Biochemist: The target is a glycosyltransferase from Clostridioides difficile, possibly just one domain of it. Its site is mostly helical, with hydrophobic side chains bordered by charged ones, and the binder is a 92-residue miniprotein.

Target: MFCNDIDKFTLEFKHVLDGKRKINNPNEKLEYLHNMRILLNEYPFYNRIIKIFISELEESITESEEFKLLKDNFIIRIENMIENGKINDAKLLIEDYSKTFADDVKILNIKAILFMCEDKFEEADFALKKALSLDLENEDTIYNIEYLENLK

Starting binder: MKVLSKEKMMEILELAFSYGNDEQKERYRSIAELLLDNAEKAVAAGEPYEELLEFQFNIFQFLIHLVAYDAGLSKEEIEKFYKLYFEAAKNA

Structure prediction before any mutation:
């Protein structure tokens, strides 16, 4: 029943995996991450396998000093747009950030702040609970949870 | 059908991996370790049994067909590994 899908998936995914073995450049790793995400949309039955490799590659990327700087610069740009009232531009950058980087405590807190500004309290709560699951002791997350409770 | 241990899964998979050269076998083992470690975490997390069975089968499928592509396994050889897998899962 799924023999043709498994053969196509295996061939296409093998090609992506073979290409990544010799790559140390963070930008090339981002290209492979993008290619894996394309396969995620094409082969929903094998999503679990693809997501495992995506997570492994994301961890490898996040250990790179160059990539930490790119991530930090992205966050600073988003924060600056919010401080200057460019909320719609900030939302577009957050979407771009999410395509490249996994959710972390900083981006989840930023998302929660934006949700609270739009009176989307259920969405803010979800983002803060996710941030808390990543770091139970993060001071910004705890502050934002208390702030959200006062707005309800 | 029963969810197999990582050890039992590796026993079955190693028979197929033997068709690869040394470099290929190391790669297959690395992929299998990653995927099977995730399957063990899913068991420990108490995920629904039907989802665990599907994930286990997909791991088996992917690795067998990866070997089949590299080594040129016949349809008959692939079917032999499927039978071995299903017999193990039935008797677990």
């Amino acid at each position: 029943m799924f023999c043709n899908d498994i053969d196509k998936f295996t061939l296409e995914f093998k090609h992506v995996l073979d290409g990544k073995r010799k790559i140390n450049n963070p930008n090339e790793k981002l290209e492979y991450l993008h290619n894996m995400r394309i396969l995620l949309n094409e082969y929903p039955f094998y999503n679990r396998i693809i997501k495992i490799f995506i997570s492994e590659l994301e961890e490898s990327i996040t250990e790179s000093e160059e990539f930490k700087l790119l991530k930090d610069n992205f966050i600073i740009r988003i924060e600056n747009m919010i401080e200057n009232g460019k909320i719609n531009d900030a939302k577009l950058l957050i979407e771009d950030y999410s395509k490249t980087f996994a959710d972390d405590v900083k981006i989840l807190n930023i998302k929660a702040i934006l949700f609270m500004c739009e009176d989307k309290f259920e969405e803010a709560d979800f983002a803060l609970k996710k941030a808390l699951s990543l770091d139970l002791e993060n001071e910004d997350t705890i502050y934002n949870i208390e702030y959200l409770e006062n707005l309800k | 059908m029963k969810v197999l241990s990582k050890e039992k899964m590796m026993e079955i998979l190693e028979l197929a991996f033997s068709y690869g050269n040394d470099e290929q076998k190391e790669r297959y083992r690395s992929i299998a370790e990653l995927l099977l470690d995730n399957a063990e975490k899913a068991v420990a997390a108490g995920e629904p049994y039907e989802e665990l069975l599907e994930f286990q089968f997909n791991i088996f499928q992917f690795l067998i067909h990866l070997v089949a592509y590299d080594a040129g396994l016949s349809k008959e050889e692939i079917e032999k590994f499927y039978k071995l897998y299903f017999e193990a899962a039935k008797n677990a």

Structural biologist: The structures and the effects on binding are all computed, not measured. Each round makes substitutions in the binder and is compared with the best design so far.

Biochemist: What happens with leucine 34 to arginine and glutamine 61 to isoleucine?

Structural biologist: The result is a much poorer predicted binder. Leu34, on the binder's second helix, lies against target Ile52 and Phe53. Arginine pairs with target Glu56 but leaves Ile52 and nears the positive Lys20, probably a bad trade. On the third helix, Ile61 keeps glutamine's contact with target Ile6.

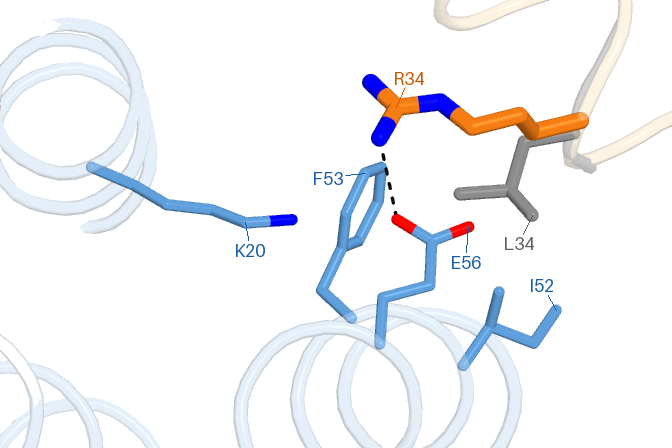
Leucine 34 to arginine near target Lys20, Ile52, Phe53 and Glu56, with the old side chain gray, the new orange and the target blue. The close-ups each come from a single predicted structure, whose polar contacts are dashed; the discussion ignores those that don't recur across predictions.

Biochemist: And glutamate 23 to asparagine, glutamate 54 to aspartate and leucine 66 to alanine?

Structural biologist: The modelled interaction gets weaker. Position 23 on the second helix loses its salt bridge to target Arg21. On the third, Asp54 falls short of target Phe45, and Ala66 gives up Lys14, only grazing Thr10. Shorter side chains seem to cost reach.

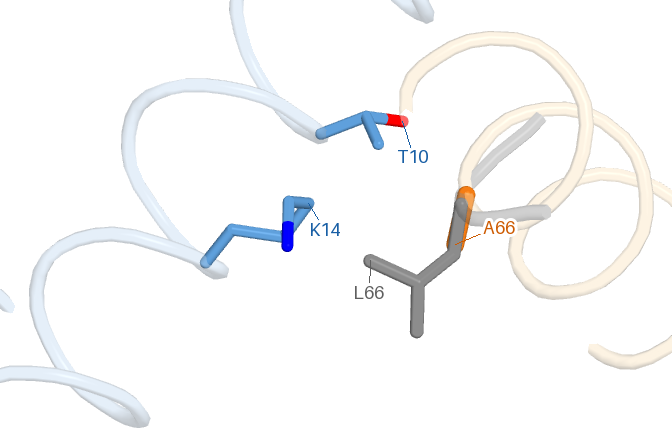
Leucine 66 to alanine beside target Thr10 and Lys14.

Biochemist: Arginine 27 to asparagine with phenylalanine 62 to arginine?

Structural biologist: Predicted binding is far weaker, with no reliable placement of the binder. Arg27, on the second helix, had paired with target Asp18. Phe62, on the third, had nestled among target Phe9, Thr10, Phe13 and Ile49, where burying a charge is probably costly.

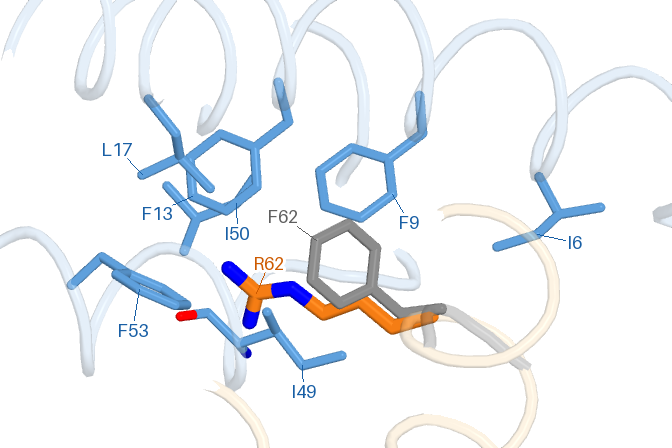
Phenylalanine 62 to arginine, overlaid on the earlier pose, near target Phe9, Phe13 and Ile49.

Biochemist: What about leucine 34 to aspartate, asparagine 38 to serine and alanine 42 to leucine?

Structural biologist: That gives a poorer predicted binder. Asp34 abandons target Ile52 and Phe53 and sits near the negative Glu56, suggesting this position suits a hydrocarbon better than either charge. Further along that helix, position 38 still touches target Ile52, and 42 still only brushes Arg48.

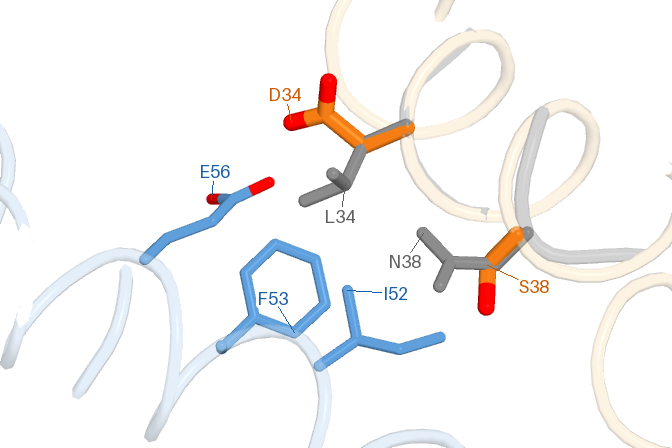
Leucine 34 to aspartate and asparagine 38 to serine by target Ile52, Phe53 and Glu56.

Biochemist: Isoleucine 31 to histidine, glutamate 47 to aspartate and phenylalanine 55 to asparagine?

Structural biologist: The modelled interaction is about unchanged. His31, on the second helix, keeps target Phe53 and adds Leu17, while loop residue 47 retains its salt bridge to target Arg48. Asn55, on the third helix, loses target Ile52, but binder Glu51 and Ile59 gain contacts that may compensate.

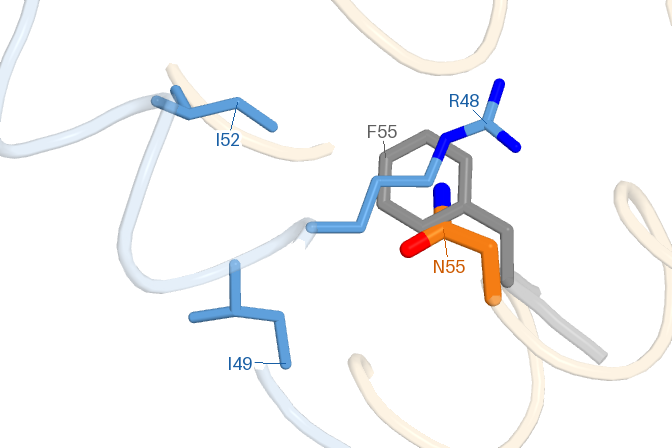
Phenylalanine 55 to asparagine near target Arg48, Ile49 and Ile52.

Biochemist: Arginine 27 to glutamine and leucine 66 to methionine?

Structural biologist: Predicted binding stays about level. Gln27 gives up the salt bridge to target Asp18 but escapes the like charges of Lys14 and Arg21, hydrogen bonding to the former. Those effects may cancel. Met66 makes only glancing contacts.

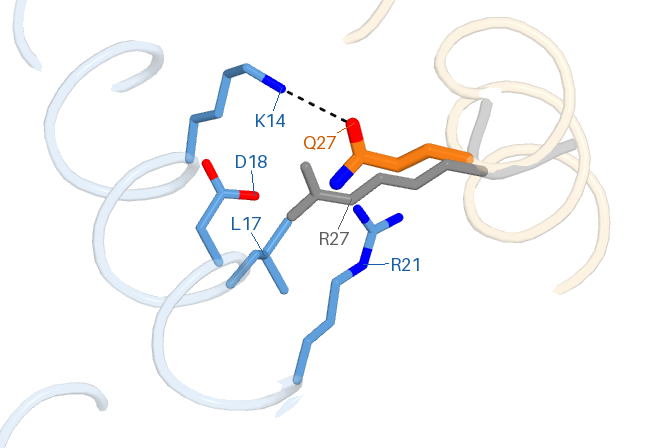
Arginine 27 to glutamine among target Lys14, Asp18 and Arg21.

Biochemist: How about tyrosine 19 to phenylalanine, asparagine 58 to aspartate and histidine 65 to arginine?

Structural biologist: This is a poorer predicted binder. Position 19, on the first helix, stays off the interface. On the third, Asp58 lacks the amide that can donate a hydrogen bond, and the bond to target Phe45's backbone disappears. Arg65 turns histidine's hydrogen bond with target Asp7 into a salt bridge, without rescuing the combination.

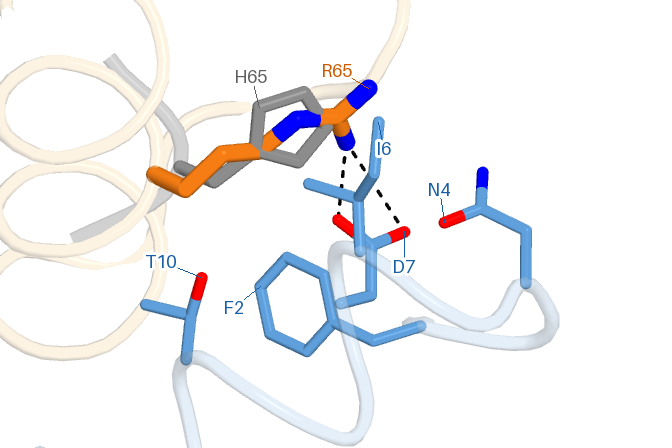
Histidine 65 to arginine near target Ile6, Asp7 and Thr10.

Biochemist: Glutamate 54 to lysine, phenylalanine 55 to tyrosine and histidine 65 to alanine?

Structural biologist: Here the modelled interaction weakens. Lys54 leaves target Phe45, Tyr55 keeps Arg48 but loses Ile52, and Ala65 retains only Thr10, dropping Ile6 and Asp7. Any of these losses could contribute.

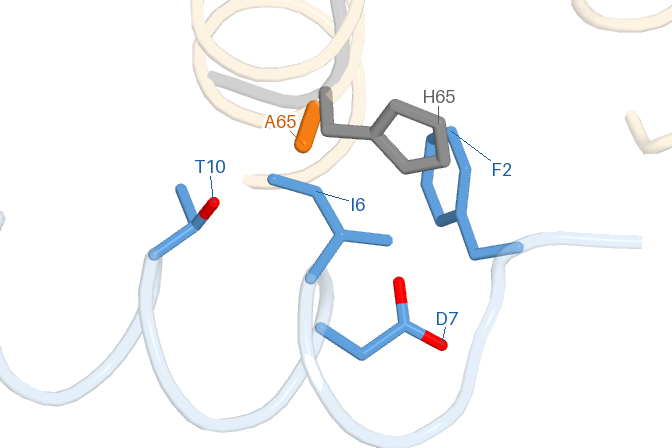
Histidine 65 to alanine beside target Ile6, Asp7 and Thr10.

Biochemist: Glutamate 23 to asparagine again, now with asparagine 58 to glutamate?

Structural biologist: The modelled interaction gets much weaker. The bridge to target Arg21 goes again, while Glu58 loses the backbone hydrogen bond and Tyr46, merely skimming Phe45 and Ile49. An acid seems ill suited beside these hydrophobic residues.

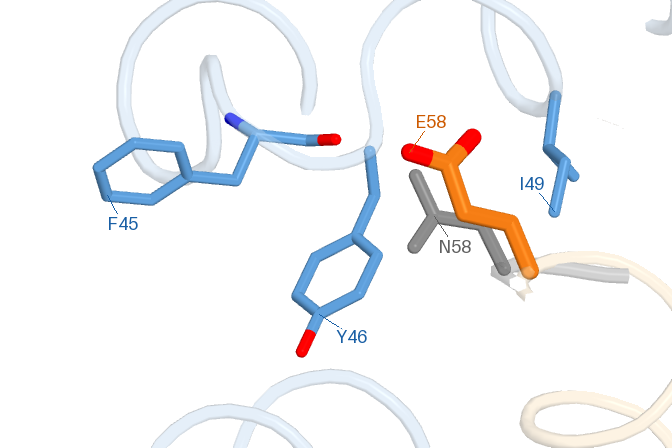
Asparagine 58 to glutamate near target Phe45, Tyr46 and Ile49.

Biochemist: Phenylalanine 62 to aspartate and tyrosine 69 to isoleucine?

Structural biologist: It is a far poorer predicted binder, and its position on the target is uncertain. Tyr69, late in the third helix, had rested on target Leu11 and Lys14. I suspect Asp62 more, since it brings another charge to that hydrophobic patch, though neither substitution is isolated.

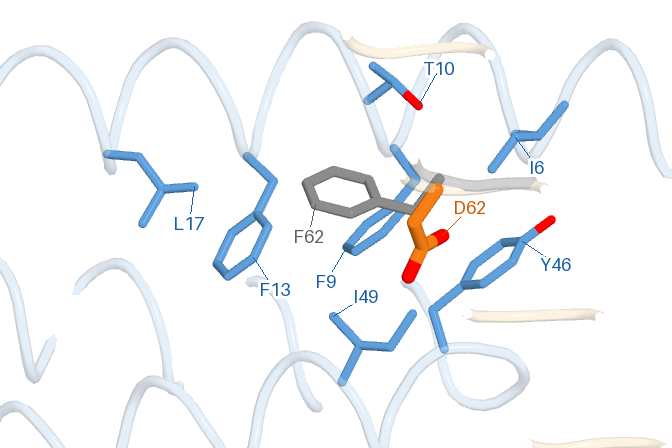
Phenylalanine 62 to aspartate, overlaid on the earlier pose, near target Phe9, Phe13 and Ile49.

Biochemist: Alanine 42 to glutamine, glutamate 47 to tyrosine and histidine 65 to glycine?

Structural biologist: Predicted binding weakens. Gln42 and Tyr47 both lose target Arg48, so that salt bridge is gone. Gly65 forfeits the hydrogen bond to target Asp7 and scarcely meets Ile6 or Thr10. Glycine may also loosen the helix.

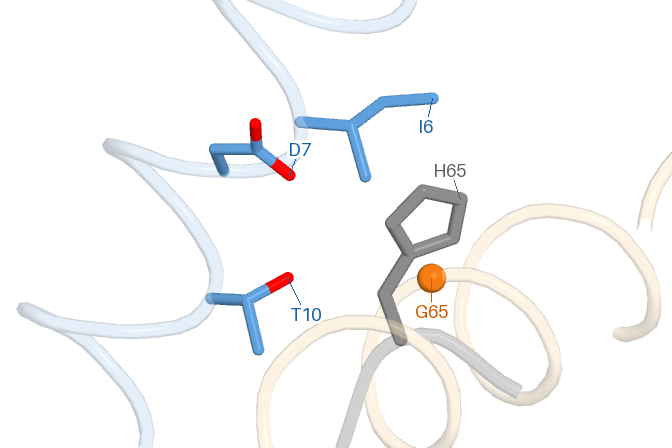
Histidine 65 to glycine by target Ile6, Asp7 and Thr10.

Biochemist: Glutamate 47 to glutamine, histidine 65 to phenylalanine and leucine 66 to alanine?

Structural biologist: A much poorer predicted binder results, with no trustworthy complex to inspect. Chemically, Gln47 cannot form a salt bridge with target Arg48, Phe65 cannot hydrogen bond to Asp7, and Ala66 offers Lys14 little surface. The losses may compound.

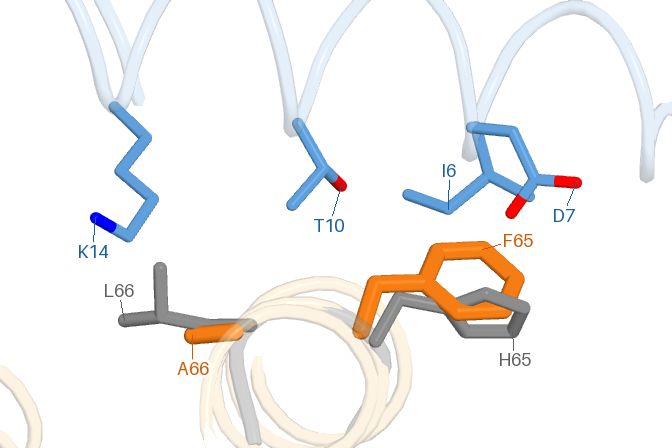
Histidine 65 to phenylalanine and leucine 66 to alanine, overlaid on the earlier pose, near target Asp7, Thr10 and Lys14.

Biochemist: What of glutamate 7 to lysine, glutamate 33 to asparagine and glutamate 54 to isoleucine?

Structural biologist: Modelled binding is much the same. Positions 7 and 33, on the first and second helices, make no lasting target contact before or after. Ile54 lies against target Phe45 as glutamate did, so contact there may matter more than charge.

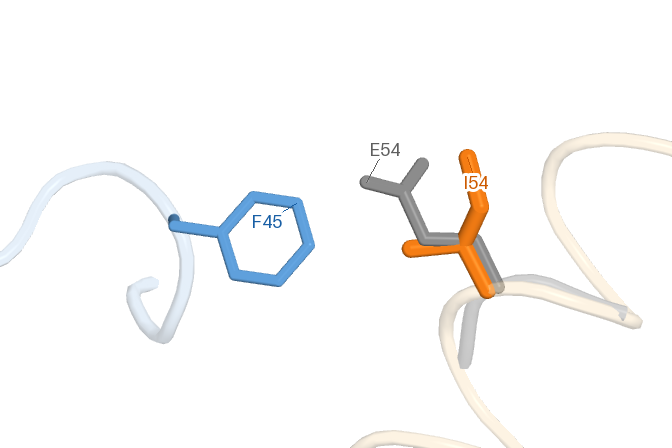
Glutamate 54 to isoleucine beside target Phe45.

Biochemist: Alanine 42 to glycine, glutamine 61 to arginine and tyrosine 69 to leucine?

Structural biologist: This is a better predicted binder and becomes the best design so far. Leu69 keeps target Leu11 and Lys14 and adds Thr10, perhaps fitting more snugly. Arg61 still meets target Ile6, and Gly42 still grazes Arg48. Binder Asn38 gains a hydrogen bond to target Arg48, and binder Phe55 reaches Ile49 as Phe62 loses it. No single substitution can take the credit.

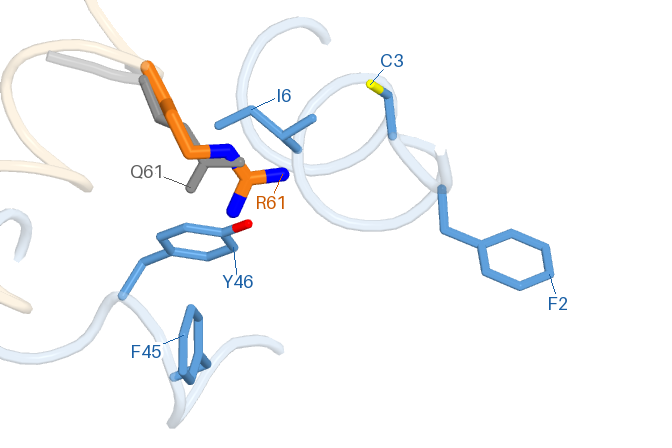
Glutamine 61 to arginine near target Ile6, Phe45 and Tyr46.

Biochemist: On that design, arginine 27 to glutamate and phenylalanine 62 to leucine?

Structural biologist: The modelled interaction gets stronger, and both are carried forward. Glu27 trades the bridge to target Asp18 for one to Arg21, which had faced a like charge. Leu62 keeps target Phe9, Thr10 and Phe13 and regains Ile49, so an aromatic ring seems unnecessary. Binder Glu23 releases target Arg21, but binder Ser30 hydrogen bonds to it, and binder Glu26 pairs with target Lys22.

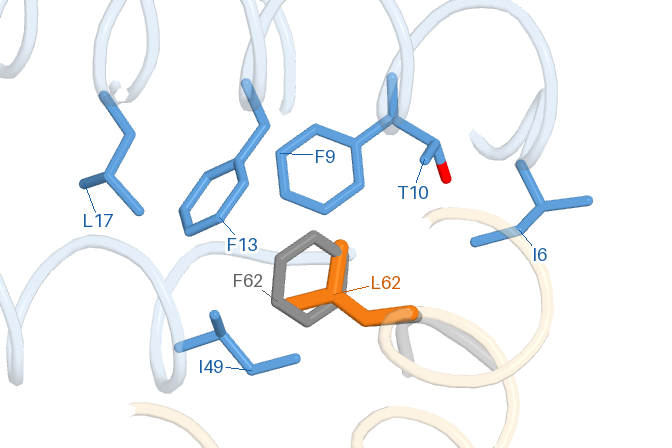
Phenylalanine 62 to leucine among target Phe9, Thr10, Phe13 and Ile49.

Biochemist: Glutamate 26 to aspartate, leucine 66 to threonine and leucine 69 to phenylalanine?

Structural biologist: Predicted binding gets weaker. Asp26, on the second helix, loses target Lys22, probably for lack of reach. Thr66 keeps target Lys14 but sheds the Thr10 and Phe13 contacts leucine makes in this design. Phe69 adds target Asp7, apparently too little to compensate.

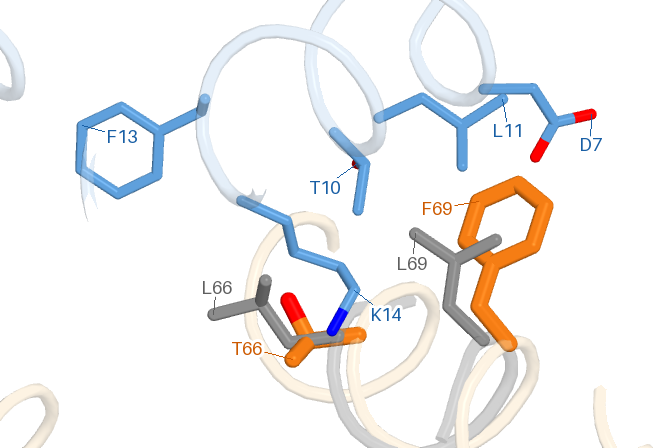
Leucine 69 to phenylalanine and leucine 66 to threonine near target Asp7, Thr10, Phe13 and Lys14.

Biochemist: Which design comes out best overall?

Structural biologist: The one carrying Glu27, Gly42, Arg61, Leu62 and Leu69. It is a far better predicted binder than the start, with a confidently modelled interface.

Final binder: MKVLSKEKMMEILELAFSYGNDEQKEEYRSIAELLLDNAEKGVAAGEPYEELLEFQFNIFRLLIHLVALDAGLSKEEIEKFYKLYFEAAKNA

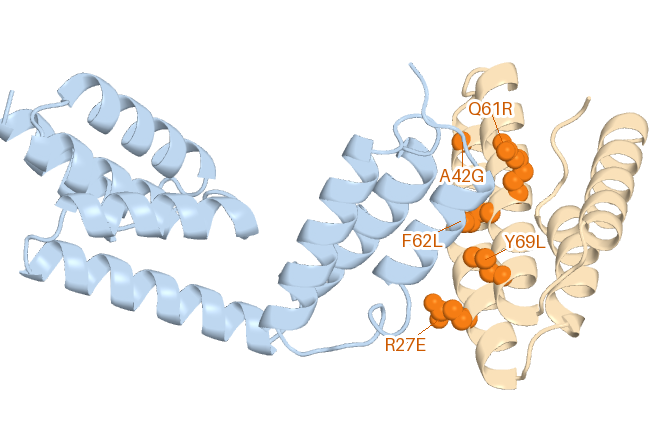
The final complex, with the target pale blue, the binder pale orange and the changed side chains as orange spheres.

Biochemist: So what does this target want?

Structural biologist: The predictions favor a hydrophobic center: binder Leu62 against target Phe9, Phe13 and Ile49, Leu34 and Leu35 over target Ile52 and Phe53, and Leu66 and Leu69 along target Thr10 and Lys14. Around it, they favor binder Asn58 by target Tyr46, His65 hydrogen bonding to target Asp7, and acids at binder positions 26, 27 and 47 facing target Lys22, Arg21 and Arg48. They disfavor charges at binder positions 34 and 62, acids at 58, and small side chains at 65 and 66, though each lesson comes from substitutions made in combination.